# Antibody substitutions at the interface with a Pectinatus DUF2922 protein

The starting design was an antibody Fv whose heavy chain (HC) and light chain (LC) loops lay across a helix and neighbouring strands of the target, a DUF2922 domain-containing protein from Pectinatus. All structures and binding outcomes here were computed, not measured.

Target sequence: MAATKKLQMVFALEDGKKLTYSLSNPKDGITKAEVEAAMNSMITNNIVSKNGVAASTIAEAYVRTTENVELA

Starting Fv: VH: EVKLVESGGGLVAPGGSLKLSCAASGFTFSYYGMSWVRQTPEKRLEWVAYINRNSNPIYYPDTVKGRFTISRDNAKNTLYLQMSSLKSEDTAIYYCIREGFGLDYWGQGTTLTVSS VL: DVLMTQTPLSLPVSLGDQASISCRSSQTLSDSPGDALLEWYLQKPGQSPKLLIYRVSNRESGVPDRFSGSGSGTDFTLKISRVEAEDLGVYYCFQRQSELHTFGGGTKLEIK

Modelled complex:
């Protein structure tokens, strides 16, 4: 099964814009709480910004799964 | 079984000070941003403070900035709100809130009355 | 500051009716349609508020599918397709798009 997974982490910035980080191949069984903790740590460590505007809060997160299905 | 229990409310004269506490249990406290929201006697809700996991960032609306200080002690699973220079318009029920992708969990509130 | 205006202030209904509550922001909340950090909360009598809807249209876990949210730009709506007694209380919209978060003034859903 050739499915790929990407964790999408969406942040709200202080100016009201949004910024998305993607993480390839998140661990199986990653929980909402673990993702919330990581996203909040990224805000606290000031590693989420765009054009000098920092992230203020977490907006959403989800795992996007993509699978190529062979035609019969 | 997320629990948030506020305490420290009471009656205070104008110009006075009071510190609220919120005891958190049933989740890993240090993972989350936390907020205080108050409800006035007119039933209006007003956000008054936000603090992220390592006390960074912290945000306040202008109505309380300079008078209120939010803080947290992750080792004690406790959120605080230090209030000073209190005014009659600060009279409200104060709710402790865990933030996820919304204001996920609210405590039952503690009441502050500012009256002469 | 982003002002959030709710209408109506009071909404009397009969059980089984559809209810519709409006929330208007003083500024556009998102650069993408339907993507605002706009939330709906219900406060039942004697209880603290509880999250119903986040990001305009997403129901929180345990919220019945008779609740639906929609909107974009400055205009947002909460609909209840068939009001039940447990739905009575005060509904608040809330934006946390920027660092300065604001609630709407509330809409009381009550039996006429």
């Amino acid at each position: 099964m050739a499915a790929t997974k990407k964790l999408q982490m969406v942040f709200a910035l202080e100016d009201g814009k949004k910024l998305t980080y993607s993480l390839s191949n998140p661990k199986d069984g990653i929980t909402k709480a673990e993702v919330e903790a990581a996203m909040n740590s990224m805000i606290t460590n000031n590693i989420v910004s765009k054009n000098g505007v920092a992230a203020s809060t977490i907006a959403e997160a989800y795992v996007r799964t993509t699978e190529n299905v062979e035609l019969a | 079984e997320v629990k948030l229990v506020e305490s420290g409310g009471g009656l205070v004269a104008p110009g006075g000070s009071l510190k609220l506490s919120c005891a958190a249990s049933g989740f890993t406290f240090s993972y989350y941003g936390m907020s205080w929201v108050r409800q006035t006697p007119e039933k209006r809700l007003e956000w008054v403070a936000y603090i992220n996991r390592n006390s960074n960032p912290i945000y306040y609306p202008d109505t309380v900035k300079g008078r209120f200080t939010i803080s947290r002690d992750n080792a004690k699973n406790t959120l605080y709100l230090q209030m000073s220079s209190l005014k009659s318009e600060d009279t409200a029920i104060y709710y402790c809130i865990r933030e996820g992708f919304g204001l996920d969990y609210w405590g039952q509130g503690t009441t502050l009355t500012v009256s002469s | 500051d982003v002002l959030m205006t709710q209408t109506p202030l009071s909404l009397p209904v009969s059980l089984g009716d559809q209810a519709s509550i409006s929330c208007r922001s003083s500024q556009t909340l998102s650069d993408s349609p339907g993507d605002a950090l706009l939330e709906w909360y219900l406060q039942k009598p004697g209880q603290s508020p509880k999250l119903l809807i986040y990001r305009v249209s997403n129901r929180e876990s345990g919220v019945p599918d008779r609740f639906s949210g929609s909107g974009s730009g400055t205009d947002f709506t909460l609909k209840i397709s068939r009001v039940e007694a447990e739905d009575l209380g005060v509904y608040y919209c809330f934006q946390r798009q920027s660092e300065l978060h604001t609630f709407g003034g509330g809409t009381k859903l009550e039996i006429k």

Numbering runs sequentially along each chain, without an antibody scheme. Binder residues are marked HC or LC, and unmarked residues belong to the target.

CDR-H1 and CDR-H2 followed the helix from Ala33 to Thr44. In CDR-H3, HC Phe101 sat between helix residues Lys32, Glu36 and Met39 and the strand from Ile58 to Ala61. The LC loops touched Gly16, Lys18 and Thr57 through Glu60. Each mutant was compared with the template, the best design so far.

## HC Y32D and HC R53G

The predicted effect of HC Y32D with HC R53G was strongly negative. HC Tyr32 had hydrogen-bonded to Glu36, while HC Arg53 bonded to the Ala37 backbone and packed against Asn40 and Ser41. The mutant could not be placed confidently. Aspartate may have repelled Glu36, and glycine offered no side chain to cover the helix.

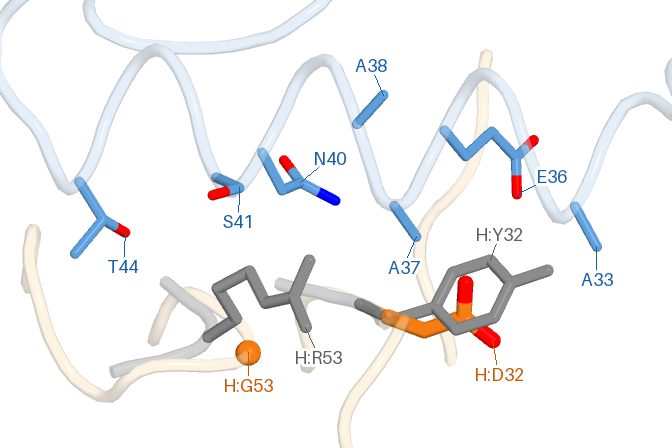
HC Y32D and HC R53G near Glu36, Ala37, Asn40 and Ser41, with old side chains gray, new ones orange and target residues blue. In every panel, a dashed line is a polar contact in that particular model; the text goes by what most predictions agree on, which may be fewer bonds.

## HC Y50A and HC F101V

Combining HC Y50A and HC F101V gave a far poorer predicted binder, with no reliable pose. HC Tyr50 had only grazed Asn40, Ser56 and Thr57, whereas HC Phe101 bridged helix and strand. Valine was probably too short to span that gap, although losing the tyrosine ring may also have mattered.

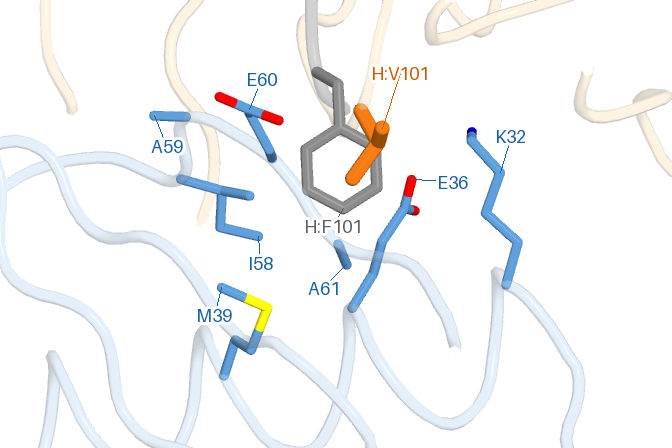
HC F101V among Lys32, Glu36, Met39 and Ile58 to Ala61.

## HC Y59D and HC F101Y

The HC Y59D, HC F101Y mutant ranked far worse, and its position was uncertain. HC Tyr59 had hydrogen-bonded to Glu14 and packed against Ser56, so aspartate would put an acid beside an acid. Tyrosine kept the ring at HC 101 but added a hydroxyl, which can be costly to bury.

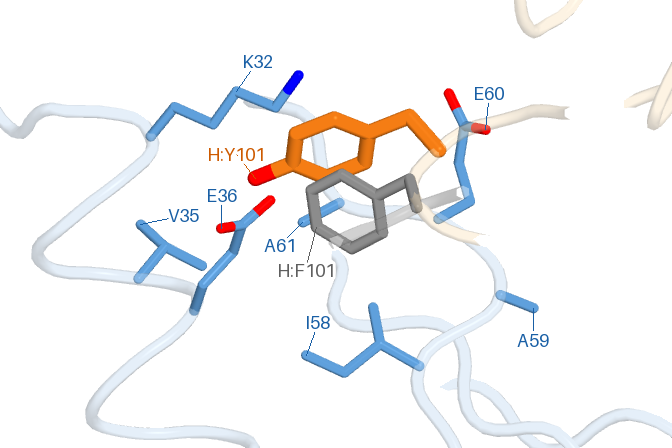
HC F101Y beside Lys32, Val35, Glu36 and Ile58 to Ala61.

## HC F101L, LC R55H and LC Q97N

Together, HC F101L, LC R55H and LC Q97N were predicted to be highly damaging. LC Arg55 in CDR-L2 had formed a salt bridge with Glu60, and LC Gln97 in CDR-L3 had bonded to the Gly16 backbone. No dependable complex emerged. All three replacements were smaller and may have fallen short of their partners.

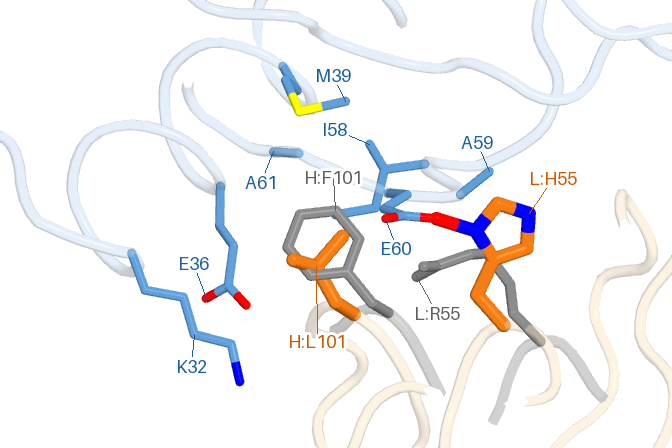
HC F101L and LC R55H near Lys32, Met39, Ile58 and Glu60.

## HC Y50W, HC P57T and LC E99Q

With HC Y50W, HC P57T and LC E99Q, the design ranked far worse and had no settled pose. Tryptophan may have crowded the surface near Ser56, while threonine replaced a rigid CDR-H2 proline that had packed against Ile43. Any benefit from neutralising LC Glu99, which lay near the like-charged Glu14, was hidden.

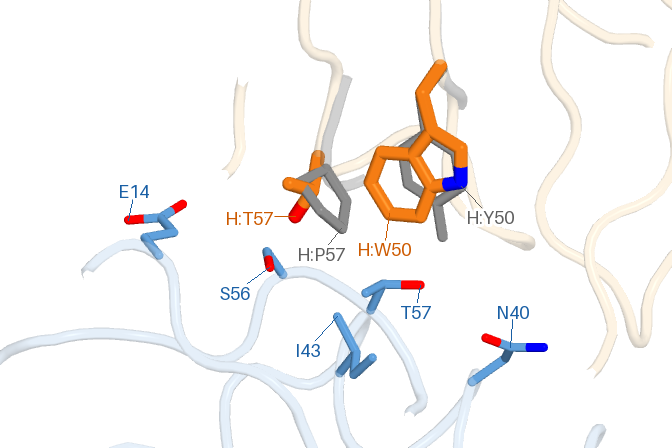
HC Y50W and HC P57T laid onto the template's pose, near Asn40, Ile43, Ser56 and Thr57.

## HC Y31N and HC G33P

HC Y31N with HC G33P made a poorer predicted binder. HC Tyr31 had rested on Ala33 and Ala37, its backbone bonded to Asn40, which HC Gly33 only brushed. The new pose was unreliable, but proline restricts backbone angles far more than glycine and may have distorted CDR-H1.

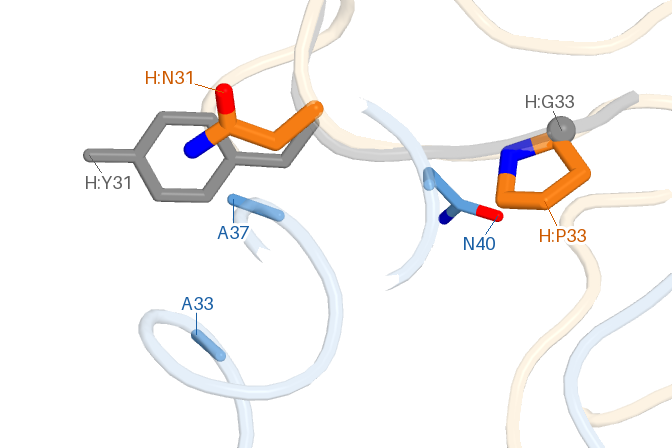
HC Y31N and HC G33P on the template's pose, beside Ala33, Ala37 and Asn40.

## HC R53G, HC F101R and LC Q97Y

The predicted effect of HC R53G, HC F101R and LC Q97Y was sharply negative, with no trustworthy placement. Glycine again removed a side chain from the helix. Arginine brought charge into the partly hydrophobic site by Met39 and Ile58, and tyrosine may have been too bulky against Gly16.

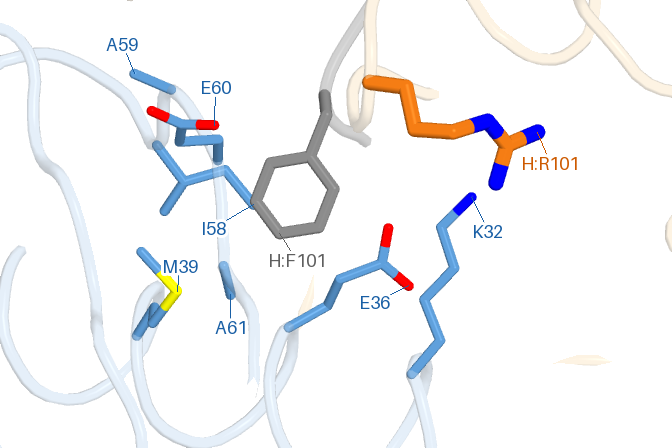
HC F101R on the template's pose, among Lys32, Glu36, Met39 and Ile58.

## HC F101N and LC S98D

HC F101N plus LC S98D ranked far worse and could not be positioned with confidence. A small polar amide would hardly reproduce the phenyl ring's packing. LC Ser98 had skimmed Leu13, Glu14 and Gly16, so aspartate may also have added repulsion from Glu14.

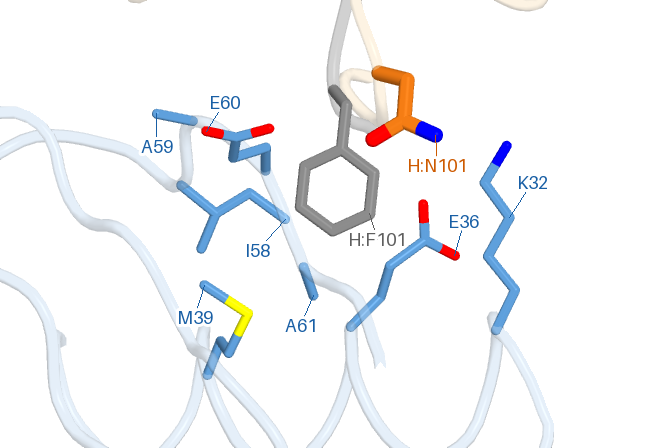
HC F101N on the template's pose, near Met39 and Ile58 to Ala61.

## HC F101Y and LC Q97N

Pairing HC F101Y with LC Q97N was predicted to be severely damaging. Both looked conservative, adding a hydroxyl near Ile58 and shortening the amide that had reached Gly16, yet no convincing pose remained. At least one of these sites seemed sensitive to small changes in shape or polarity.

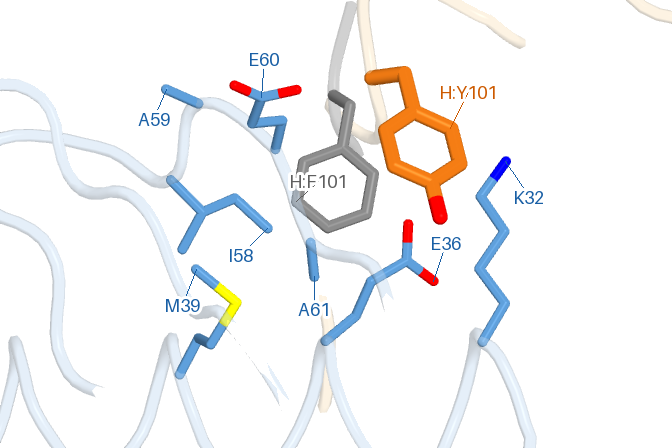
HC F101Y on the template's pose, near Lys32, Met39 and Ile58 to Ala61.

## HC Y31D, HC R53K and LC R55Y

The predicted effect of HC Y31D, HC R53K and LC R55Y was positive, and this mutant became the template. HC Asp31 gave up Ala33 but kept the Ala37 contact and the backbone bond to Asn40. HC Lys53 traded the Ala37 bond for a hydrogen bond to Ser41 and, through its backbone, another to Thr44. LC Tyr55 replaced the salt bridge to Glu60 with packing across Val10, Ala59 and Glu60, where a flat ring plausibly suited the small nonpolar side chains.

Elsewhere, hydrogen bonds appeared from HC Tyr50 to the Ser56 backbone, HC Asn52 to Asn40, and the LC Leu29 backbone to Lys18, while LC Asp35 lost its salt bridge with Lys18. The gain could not be assigned to any single substitution.

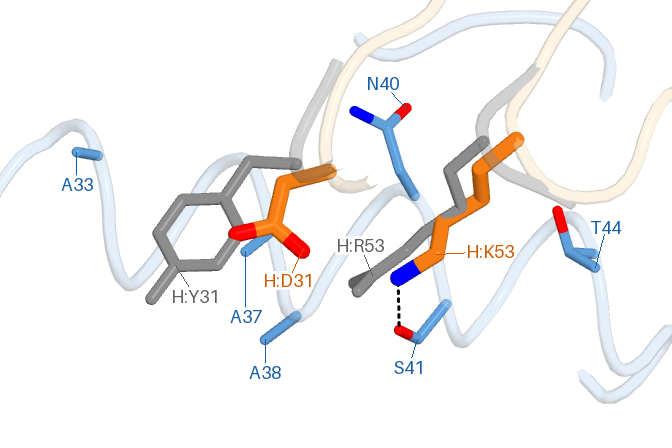
HC Y31D and HC R53K beside Ala37, Asn40, Ser41 and Thr44.

## HC N56L, LC L37R and LC Y55H

Adding HC N56L, LC L37R and LC Y55H produced a much poorer predicted binder with an unresolved pose. HC Asn56 had hydrogen-bonded to Thr44, which a leucine side chain cannot do. LC Leu37 in CDR-L1 had packed against Ala12, Lys18 and Ala59, so arginine risked repelling Lys18. Histidine offered Val10 a smaller, more polar ring.

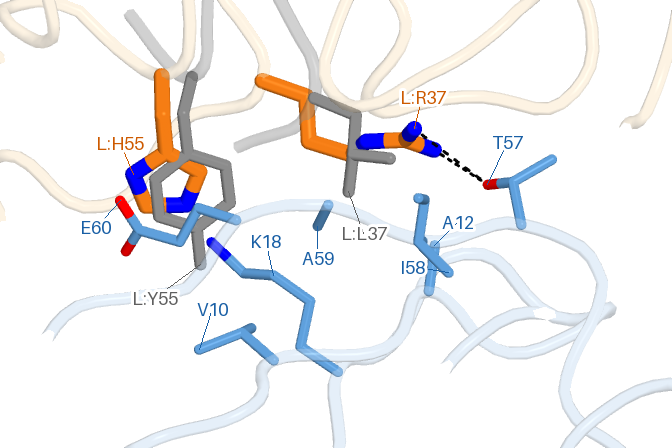
LC L37R and LC Y55H near Val10, Ala12, Lys18 and Ala59.

## HC D31Y, HC E99G and HC F101L

The mutant carrying HC D31Y, HC E99G and HC F101L ranked far worse. The restored HC Tyr31 made the same contacts as aspartate, and HC Gly99 lost a faint touch on Thr57. HC Leu101 gained a backbone bond to Glu36 but no longer packed against Glu36, Met39 or Ala61, suggesting an underfilled site. HC Asn52 also left Asn40, and HC Asn56 lost its bond to the Thr44 backbone.

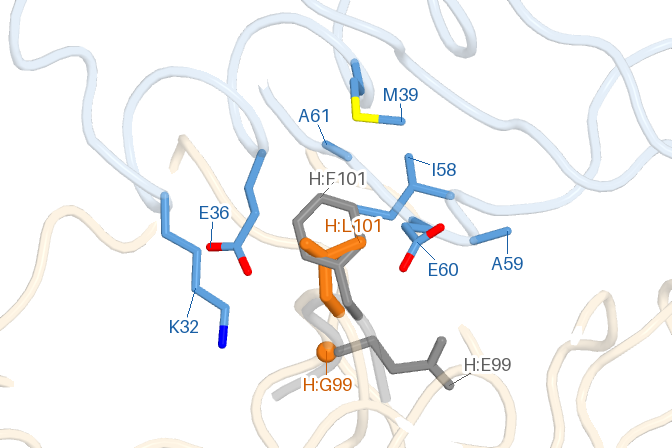
HC F101L and HC E99G near Lys32, Glu36, Met39 and Ile58 to Ala61.

## HC Y59F, LC Y55R and LC E60P

HC Y59F, LC Y55R and LC E60P were jointly predicted to be damaging. HC Phe59 kept its packing but lacked the hydroxyl that had bonded to Glu14. LC Arg55 regained the salt bridge with target Glu60, but left Val10 and Ala59 and sat near the like-charged Lys18. LC Pro60 abolished a salt bridge with Lys32. LC Asp35 recovered its pairing with Lys18, while the bonds from LC Leu29 to Lys18 and LC Asn58 to Glu60 disappeared.

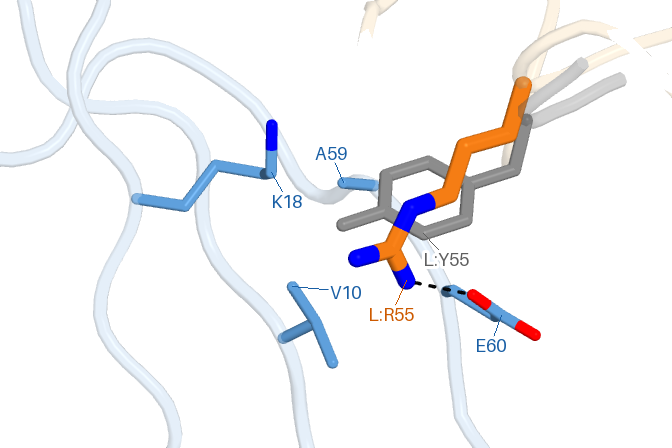
LC Y55R beside Val10, Lys18, Ala59 and Glu60.

## HC N54W and HC G100Y

The predicted effect of HC N54W and HC G100Y was heavily negative, and the pose became unclear. HC Asn54 had packed against Thr44, and HC Gly100 had lain just within reach of Glu36 and Ile58. Large rings may not have fitted, particularly next to HC Phe101.

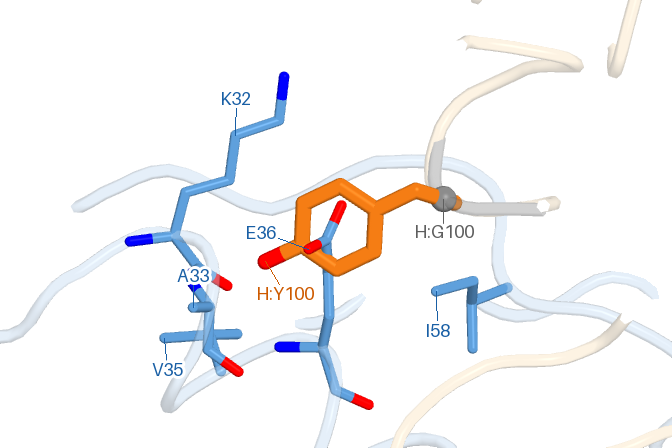
HC G100Y on the template's pose, near Lys32, Val35, Glu36 and Ile58.

## HC Y32L and LC E99N

HC Y32L with LC E99N was predicted to be advantageous, and both were carried forward. HC Leu32 still packed against Glu36 without the tyrosine's hydrogen bond, so that bond appeared dispensable. LC Asn99 lightly touched Glu14 and Ser56 and removed a close pairing of negative charges. That relief was a plausible explanation, though unproven, since glutamine there had not rescued an earlier mutant.

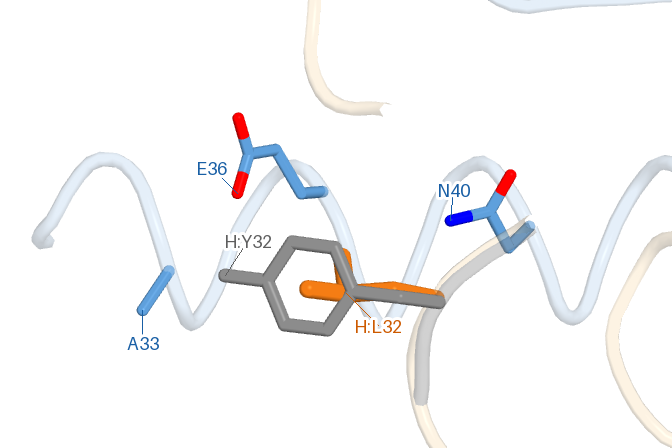
HC Y32L beside Ala33, Glu36 and Asn40.

## LC N58K and LC Q97H

LC N58K and LC Q97H were predicted to be tolerated, ranking about level with the template, which was kept. LC Lys58 turned a hydrogen bond with Glu60 into a salt bridge, and LC His97 preserved the packing and hydrogen bond at Gly16. HC Tyr50 exchanged its Ser56 bond for packing on Thr57. The added charge pair brought no evident net gain.

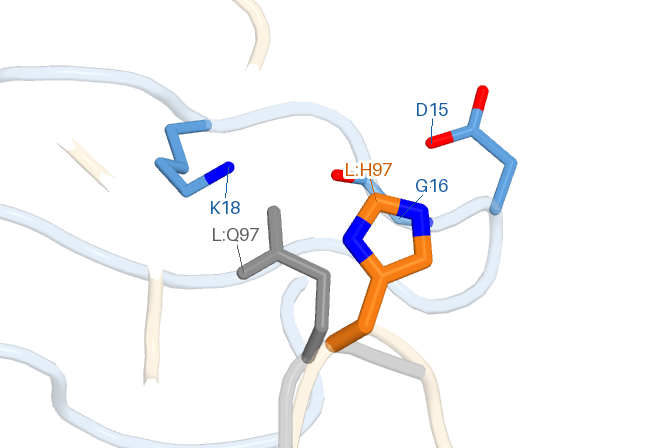
LC Q97H near Asp15, Gly16 and Lys18.

## The final design and the target's preferences

The best design carried HC Y31D, HC Y32L, HC R53K, LC R55Y and LC E99N. It was a far better predicted binder than the start, with a moderately confident interface.

Final Fv: VH: EVKLVESGGGLVAPGGSLKLSCAASGFTFSDLGMSWVRQTPEKRLEWVAYINKNSNPIYYPDTVKGRFTISRDNAKNTLYLQMSSLKSEDTAIYYCIREGFGLDYWGQGTTLTVSS VL: DVLMTQTPLSLPVSLGDQASISCRSSQTLSDSPGDALLEWYLQKPGQSPKLLIYYVSNRESGVPDRFSGSGSGTDFTLKISRVEAEDLGVYYCFQRQSNLHTFGGGTKLEIK

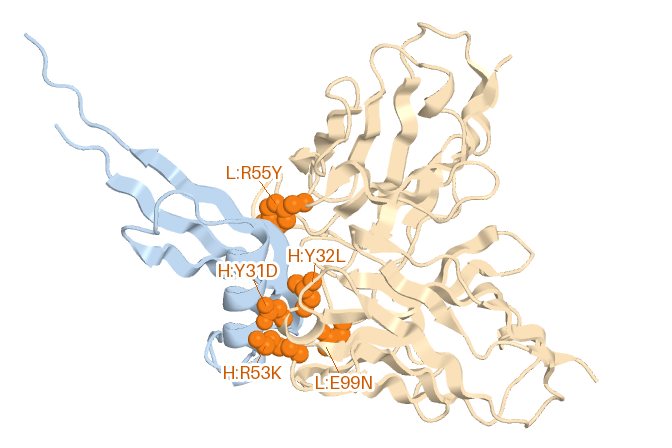
The final complex, with the target pale blue, the binder pale orange and side chains that differ from the start as orange spheres.

The predictions favored phenylalanine at HC 101, between helix and strand. Every mutant replacing it ranked far worse, although each carried other substitutions too. Along the helix they favored leucine at HC 32 against Glu36, lysine at HC 53 by Ser41, and asparagines at HC 52 and HC 56 bonding to Asn40 and Thr44.

Across the strands, the preferred design had LC Tyr55 and LC Leu37 covering small nonpolar residues, HC Tyr59 bonding to Glu14, and LC Glu60 paired with Lys32. Glutamine or histidine at LC 97 could bond to Gly16. LC Arg96, bonding to Thr57 and Ile58, was never tested.

As far as combined substitutions allowed, the predictions argued against acids facing Glu14 or Glu36, positive charge beside Lys18, and bulky or rigid replacements for HC Gly100 and HC Gly33. Broad packing and well-placed hydrogen bonds appeared to count for more than extra salt bridges.